Designing a minibinder against NAD(P)H-quinone oxidoreductase subunit I

The starting design was a largely helical minibinder of 92 residues that lay across a cysteine-rich surface of its target, a bacterial protein annotated as chloroplastic NAD(P)H-quinone oxidoreductase subunit I. All structures and effects on binding were computed rather than measured.

Target sequence, possibly a single domain: MSKIKGAIVVDEARCKGCNLCVTACPTHTLALTTGEVNHKGYAFCRDVAGACIGCASCAIVCPDGCITVYRKKMD

Starting binder sequence: DDMAAEADELAEIFGGKENDNGGIKVSGFPILLKAASSDEVRELYDKATSEPTNHELYLKFFKEAKKRVKSKDYKKLANFFIKIVRLAIANQ

The two are predicted to dock like this:
Amino acid sequence: MSKIKGAIVVDEARCKGCNLCVTACPTHTLALTTGEVNHKGYAFCRDVAGACIGCASCAIVCPDGCITVYRKKMD
Amino acid sequence: DDMAAEADELAEIFGGKENDNGGIKVSGFPILLKAASSDEVRELYDKATSEPTNHELYLKFFKEAKKRVKSKDYKKLANFFIKIVRLAIANQ
Repeated sequence: MSKIKGAIVVDEARCKGCNLCVTACPTHTLALTTGEVNHKGYAFCRDVAGACIGCASCAIVCPDGCITVYRKKMD
Repeated sequence: DDMAAEADELAEIFGGKENDNGGIKVSGFPILLKAASSDEVRELYDKATSEPTNHELYLKFFKEAKKRVKSKDYKKLANFFIKIVRLAIANQ
């Protein structure tokens, strides 16, 4: 069975730090920043573990549409 | 896991193709807001997004949207969100 490696791109400026994407991530790849905020004063979502499997959970759940998910099939 | 597979299914239904040079970019909130087509649901959406750490408001939004949509696919989308928001509340 082929492995899928995922990557996410977060629109950090739009993120409001609701934490839903972190909760939804099955591999716990995402976390909100600590000690860093965007220009609106919100903590934002970031890939902290590099364990993305390319599911769409975080993108679907984001209320602000901040997340794009990319997949690559690894052979 | 089951949640990841459910998300993949929903993205296929609502988000389109994953490899068309832009990746998967789909957000369920606007989809449900439009599908429910209700001033009450819109007010809940506006309040929830203005208080982004108040997860009870998101839960209220999704429950009200779920009541108003009729499609099995929209109800699945709402149920997925309700599950995630309940987990977020439990973690607080």

In helix 1 of the binder, A4 and D8 rested against target C55, A7 met target S57, and D8 formed a salt bridge with target R71. A central stretch was held by hydrogen bonds to the target backbone: from the main chain of binder I24 to V69, from those of binder V26 and G28 to I60, and from binder S27 to C62. Binder F29 and Y58 covered the patch around target L20 and P63. In helix 5, F80, F81 and I84 shared a hydrophobic surface that included target I60 and V61.

Trial 1. P30K, in binder helix 2, left predicted binding about where it was. The proline had made no steady contact with the target, and the lysine brought a positive charge close to target R14, while binder F80 lost touch with target S57. Like charges repel, but a flexible side chain may have limited the cost. The starting design remained the working design.

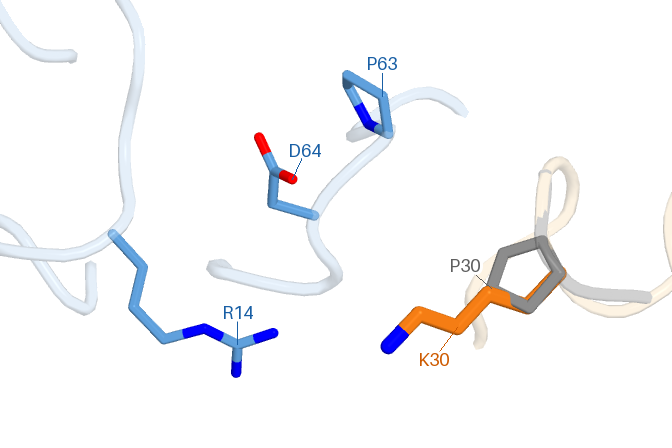
P30K near target R14, P63 and D64, with the old side chain in gray, the new one in orange and target residues in blue. Here and below, any dashes link polar atoms that lie close in one sampled model; only those that persist from model to model count as bonds in the text.

Trial 2. With V26W, in the binder's central loop, predicted affinity was essentially unchanged. A backbone hydrogen bond to target I60 gave way to tryptophan lying against the same residue. Binder K25 reached target T68, and binder D8 drew away from target C55. These gains and losses may have cancelled out, and the mutation was not kept.

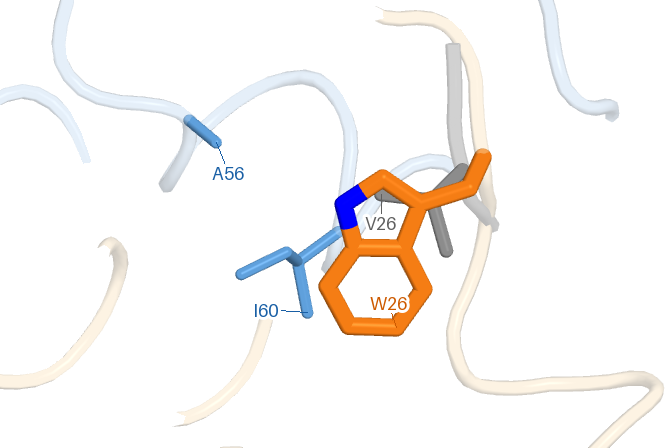
V26W beside target A56 and I60.

Trial 3. D8M+F29M made predicted binding stronger. In helix 1, methionine kept the contact with target C55 but gave up the aspartate's salt bridge to R71. In helix 2, phenylalanine had touched target L20, V61, C62 and P63, whereas methionine retained only P63. Lost contacts offered no direct explanation for a gain, although a flexible side chain may have fitted more easily than a rigid ring. Neither mutation was tested alone, so the credit belonged to the pair, and both entered the working design.

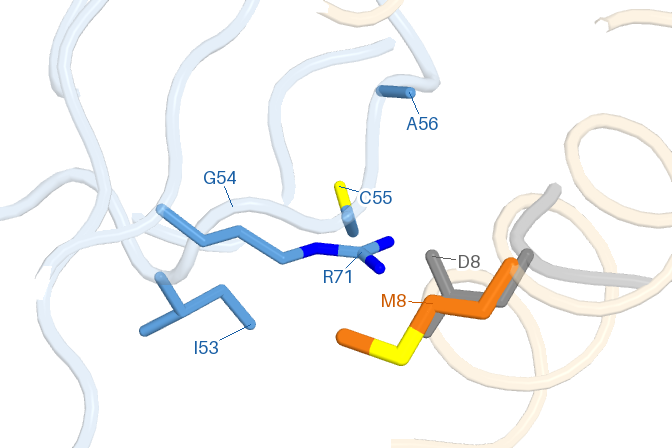
D8M with target I53, G54, C55, A56 and R71.

Trial 4. F80N, in helix 5, had no appreciable effect on predicted affinity. The ring had covered target S57, I60 and V61, while the smaller, polar asparagine only grazed I60. A backbone hydrogen bond appeared between binder M8 and target C55. Either it compensated, or the ring had contributed less than its contacts suggested. F80 stayed.

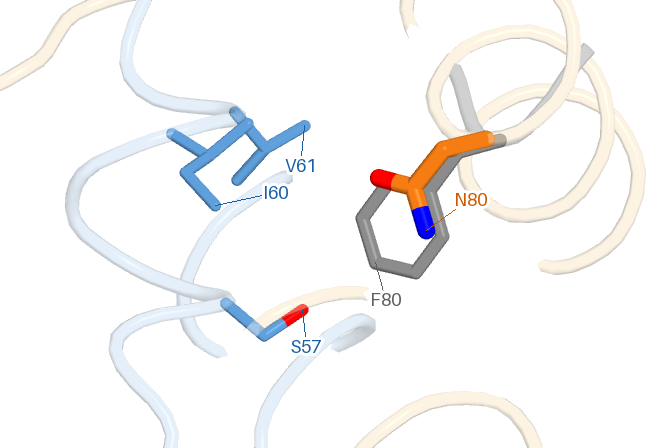
F80N facing target S57, I60 and V61.

Trial 5. After Y58F, in helix 4, predicted binding held steady. Phenylalanine is tyrosine without the hydroxyl, and it sat against the same target residues, C18, L20 and P63. The hydroxyl therefore appeared dispensable on this nonpolar patch. The working design kept its tyrosine.

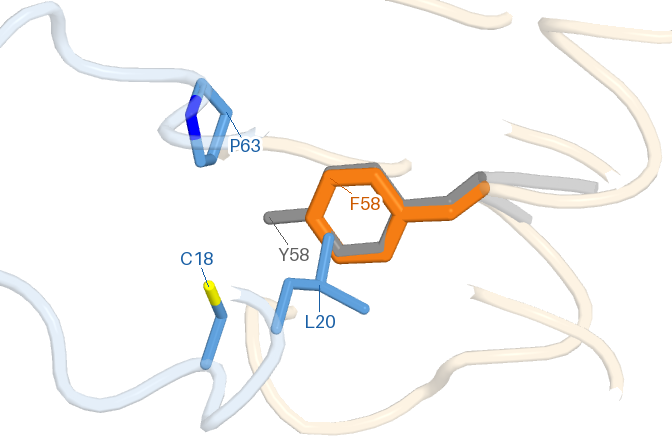
Y58F among target C18, L20 and P63.

Trial 6. Y45W+Y58F gave much the same predicted affinity as the working design. At binder position 45, in helix 3, tryptophan only skimmed target P63, as tyrosine had, so the larger ring found no added grip. F58 held target L20 and P63 but lost C18, and binder A4 shifted from target C55 to P26. Neither mutation was carried forward.

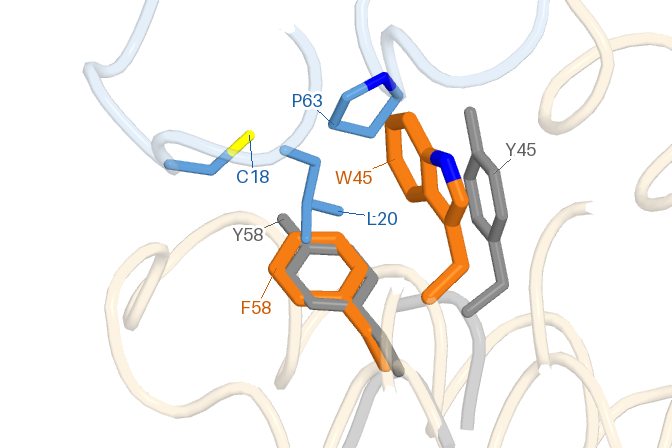
Y45W+Y58F around target C18, L20 and P63.

Trial 7. P30K+L87K produced no clear change in predicted binding. Binder P30 had lightly touched target P63; the lysine lay against target D64 and again approached R14, so attraction and repulsion may have balanced. In helix 5, K87 made fuller contact with target T23 than leucine had, plausibly through the hydrocarbon part of its side chain. Binder V26 also settled against target I60. The pair was set aside.

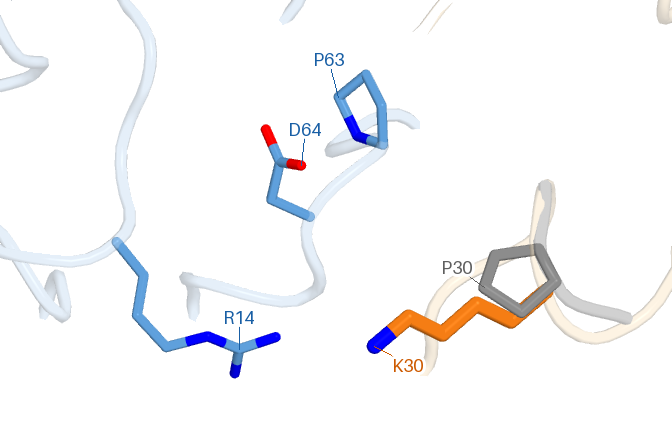
P30K alongside target R14, P63 and D64.

Trial 8. I24T, in the central loop, left predicted affinity level. Threonine lost the isoleucine's contact with target R71 but preserved the backbone hydrogen bond to V69, and binder M8 gained one to target C55. Main-chain pairing can survive a change of side chain, which probably explained the tolerance. I24 was retained.

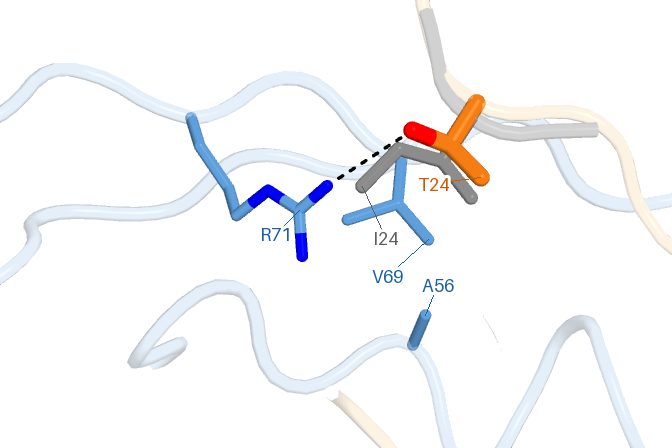
I24T next to target A56, V69 and R71.

Trial 9. With A11I, in helix 1, predicted binding was neither stronger nor weaker. Alanine had scarcely reached target A56 and I60, and isoleucine nestled against both. The nonpolar side chain suited these neighbours, yet the added contact brought no evident benefit, and the mutation was dropped.

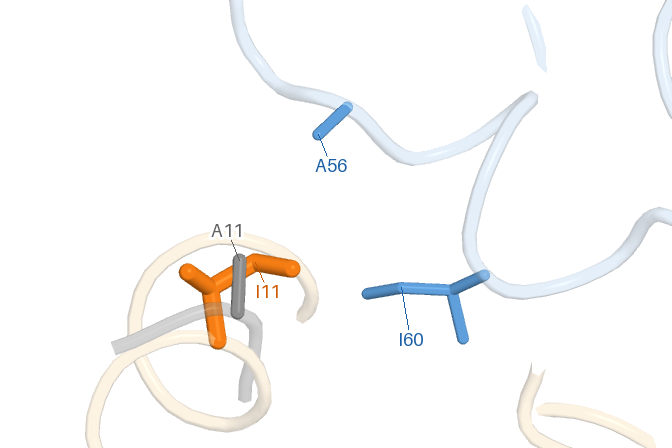
A11I opposite target A56 and I60.

Trial 10. S27W, in the central loop, made little difference to predicted affinity. The serine's hydrogen bond to the backbone of target C62 was replaced by a ring contact with target G65. Neighbouring binder V26 likewise exchanged its backbone hydrogen bond to target I60 for packing. Added surface contact may have offset the lost bonds. S27 remained.

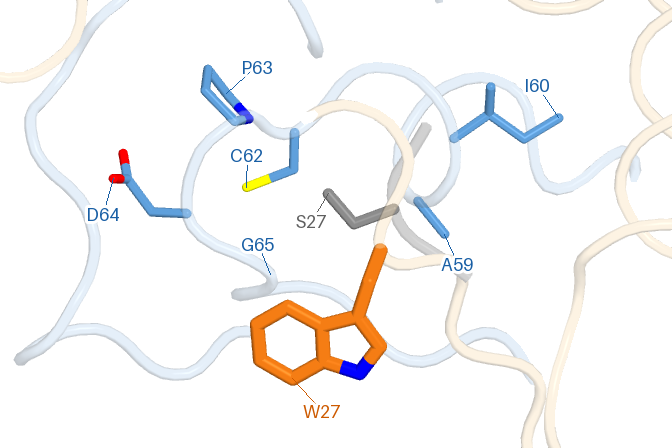
S27W near target I60, C62, P63 and G65.

Trial 11. M8E, in helix 1, kept predicted binding about the same. Glutamate leaned on target C55 as methionine had, without restoring the original salt bridge to R71. Methionine itself was therefore apparently unnecessary here. The gain in trial 3 could have come from a longer side chain at position 8, from F29M, or from both. M8 stayed in place.

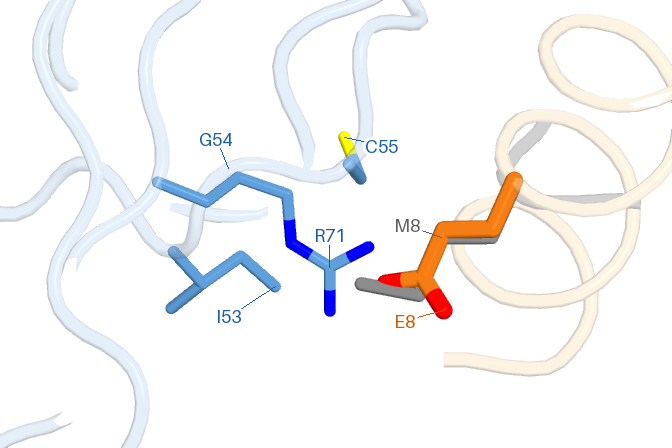
M8E with target I53, G54, C55 and R71.

Trial 12. Under G23E, in the central loop, predicted affinity hardly moved. Glycine had only brushed target strand residues T68, V69 and Y70. Glutamate lay along T68 and Y70 and hydrogen-bonded to the latter, while binder G22 gained a backbone hydrogen bond to target R71. The cost of taking a charged group partly out of water may have absorbed these gains. The mutation was not adopted.

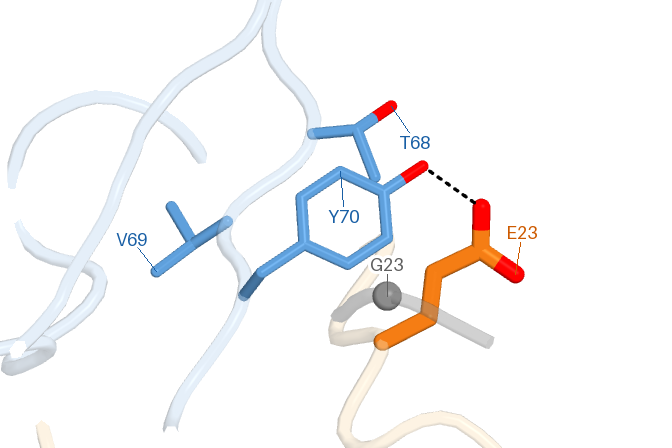
G23E beside target T68, V69 and Y70.

Trial 13. N19D+S37K, both in binder loops, left predicted binding comparable to that of the working design. Neither original residue had steadily touched the target. D19 made only glancing contact with target Y70, and K37 made no lasting contact, so the new charges probably had little to act on. Both were discarded.

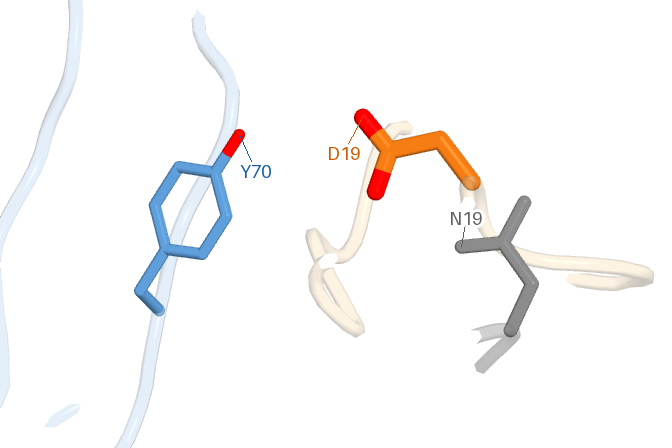
N19D near target Y70, with the old binder laid onto the new pose.

Trial 14. A4G, in helix 1, did not noticeably alter predicted affinity. Removing the methyl group reduced a firm contact with target C55 to faint ones with P26 and C55. However, binder A7 now met C55 and binder M8 formed a backbone hydrogen bond to it, suggesting that the helix had adjusted to make up the loss. A4 was kept.

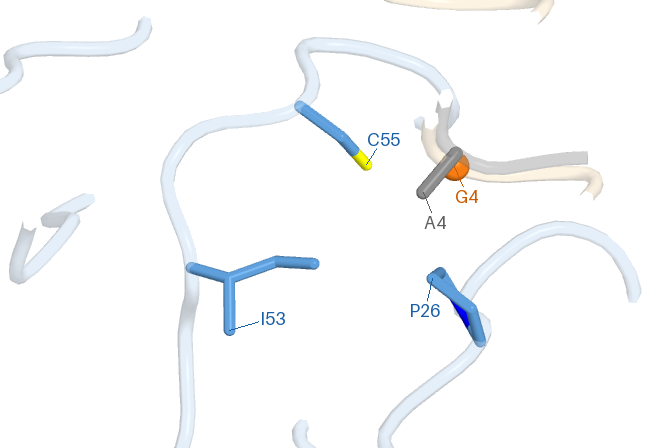
A4G near target P26, I53 and C55.

Trial 15. D1S, at the binder's N-terminus, increased predicted affinity. Aspartate and serine each made only marginal contact with target P26, so the contacts did not explain the result. Removing a negative charge or altering the start of helix 1 might have mattered. D1S joined the working design.

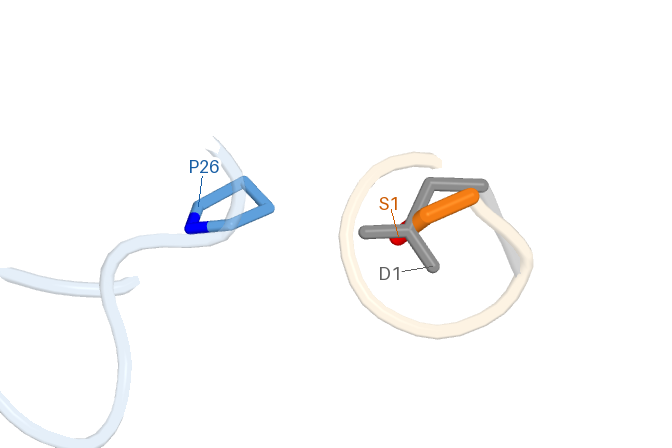
D1S beside target P26.

Trial 16. With F81N, in helix 5, predicted binding became much stronger. Phenylalanine had pressed against target I60 and V61, whereas asparagine touched only V61. Elsewhere, new contacts formed from binder A4 to target P26, binder K25 to target T68 and binder V26 to target I60, while binder P52 left target K16. One inference was that the bulky ring had hindered the seating of the rest of the binder. No other replacement was tried here, so the effects of size and polarity could not be separated. F81N was carried forward.

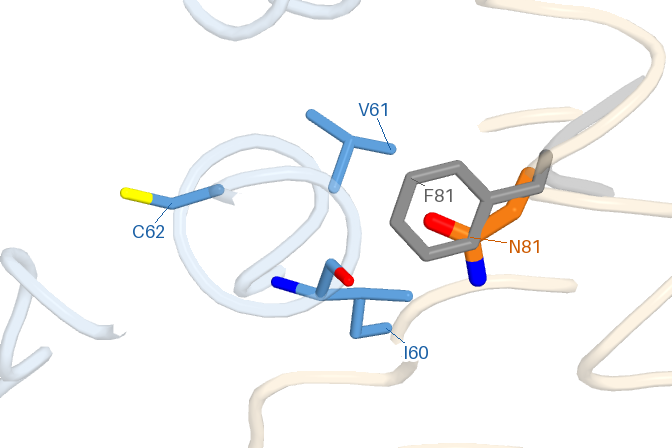
F81N facing target I60, V61 and C62.

The best design overall carried D1S+D8M+F29M+F81N. Its predicted binding was much stronger than that of the starting design, and its interface was modelled with confidence.

Final binder sequence: SDMAAEAMELAEIFGGKENDNGGIKVSGMPILLKAASSDEVRELYDKATSEPTNHELYLKFFKEAKKRVKSKDYKKLANFNIKIVRLAIANQ

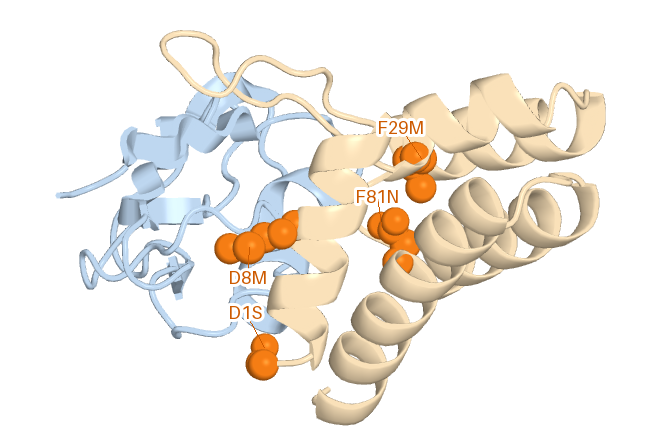
The whole final complex, with the target in pale blue, the binder in pale orange and the side chains that differ from the start as orange spheres.

Taken together, the predictions favored a binder that hydrogen-bonded to the target's exposed backbone and covered the nonpolar surface nearby. Binder I24, V26 and G28 paired through their main chains with target V69 and I60, while the polar S27 and H55 bonded to the backbone of target C62 and C18. An aromatic ring at binder position 58, with or without a hydroxyl, suited target L20 and P63. Binder F80, I84, V85 and L87 supplied a hydrophobic face for target L20, T23, A24, I60 and V61, although the ring at 80 was replaceable. In helix 1, A4, A7 and M8 surrounded target C55, and E12 provided a salt bridge to target R71.

The favored changes were asparagine at binder position 81, serine at 1, and methionines at 8 and 29 as a pair, with glutamate serving about as well at 8. The main thing to avoid was phenylalanine at 81, followed by aspartate at 1 and the combination of D8 with F29. Larger side chains at binder positions 11, 23, 26, 27 and 45, like new charges at the edge of the interface, were tolerated but brought no increase in predicted affinity.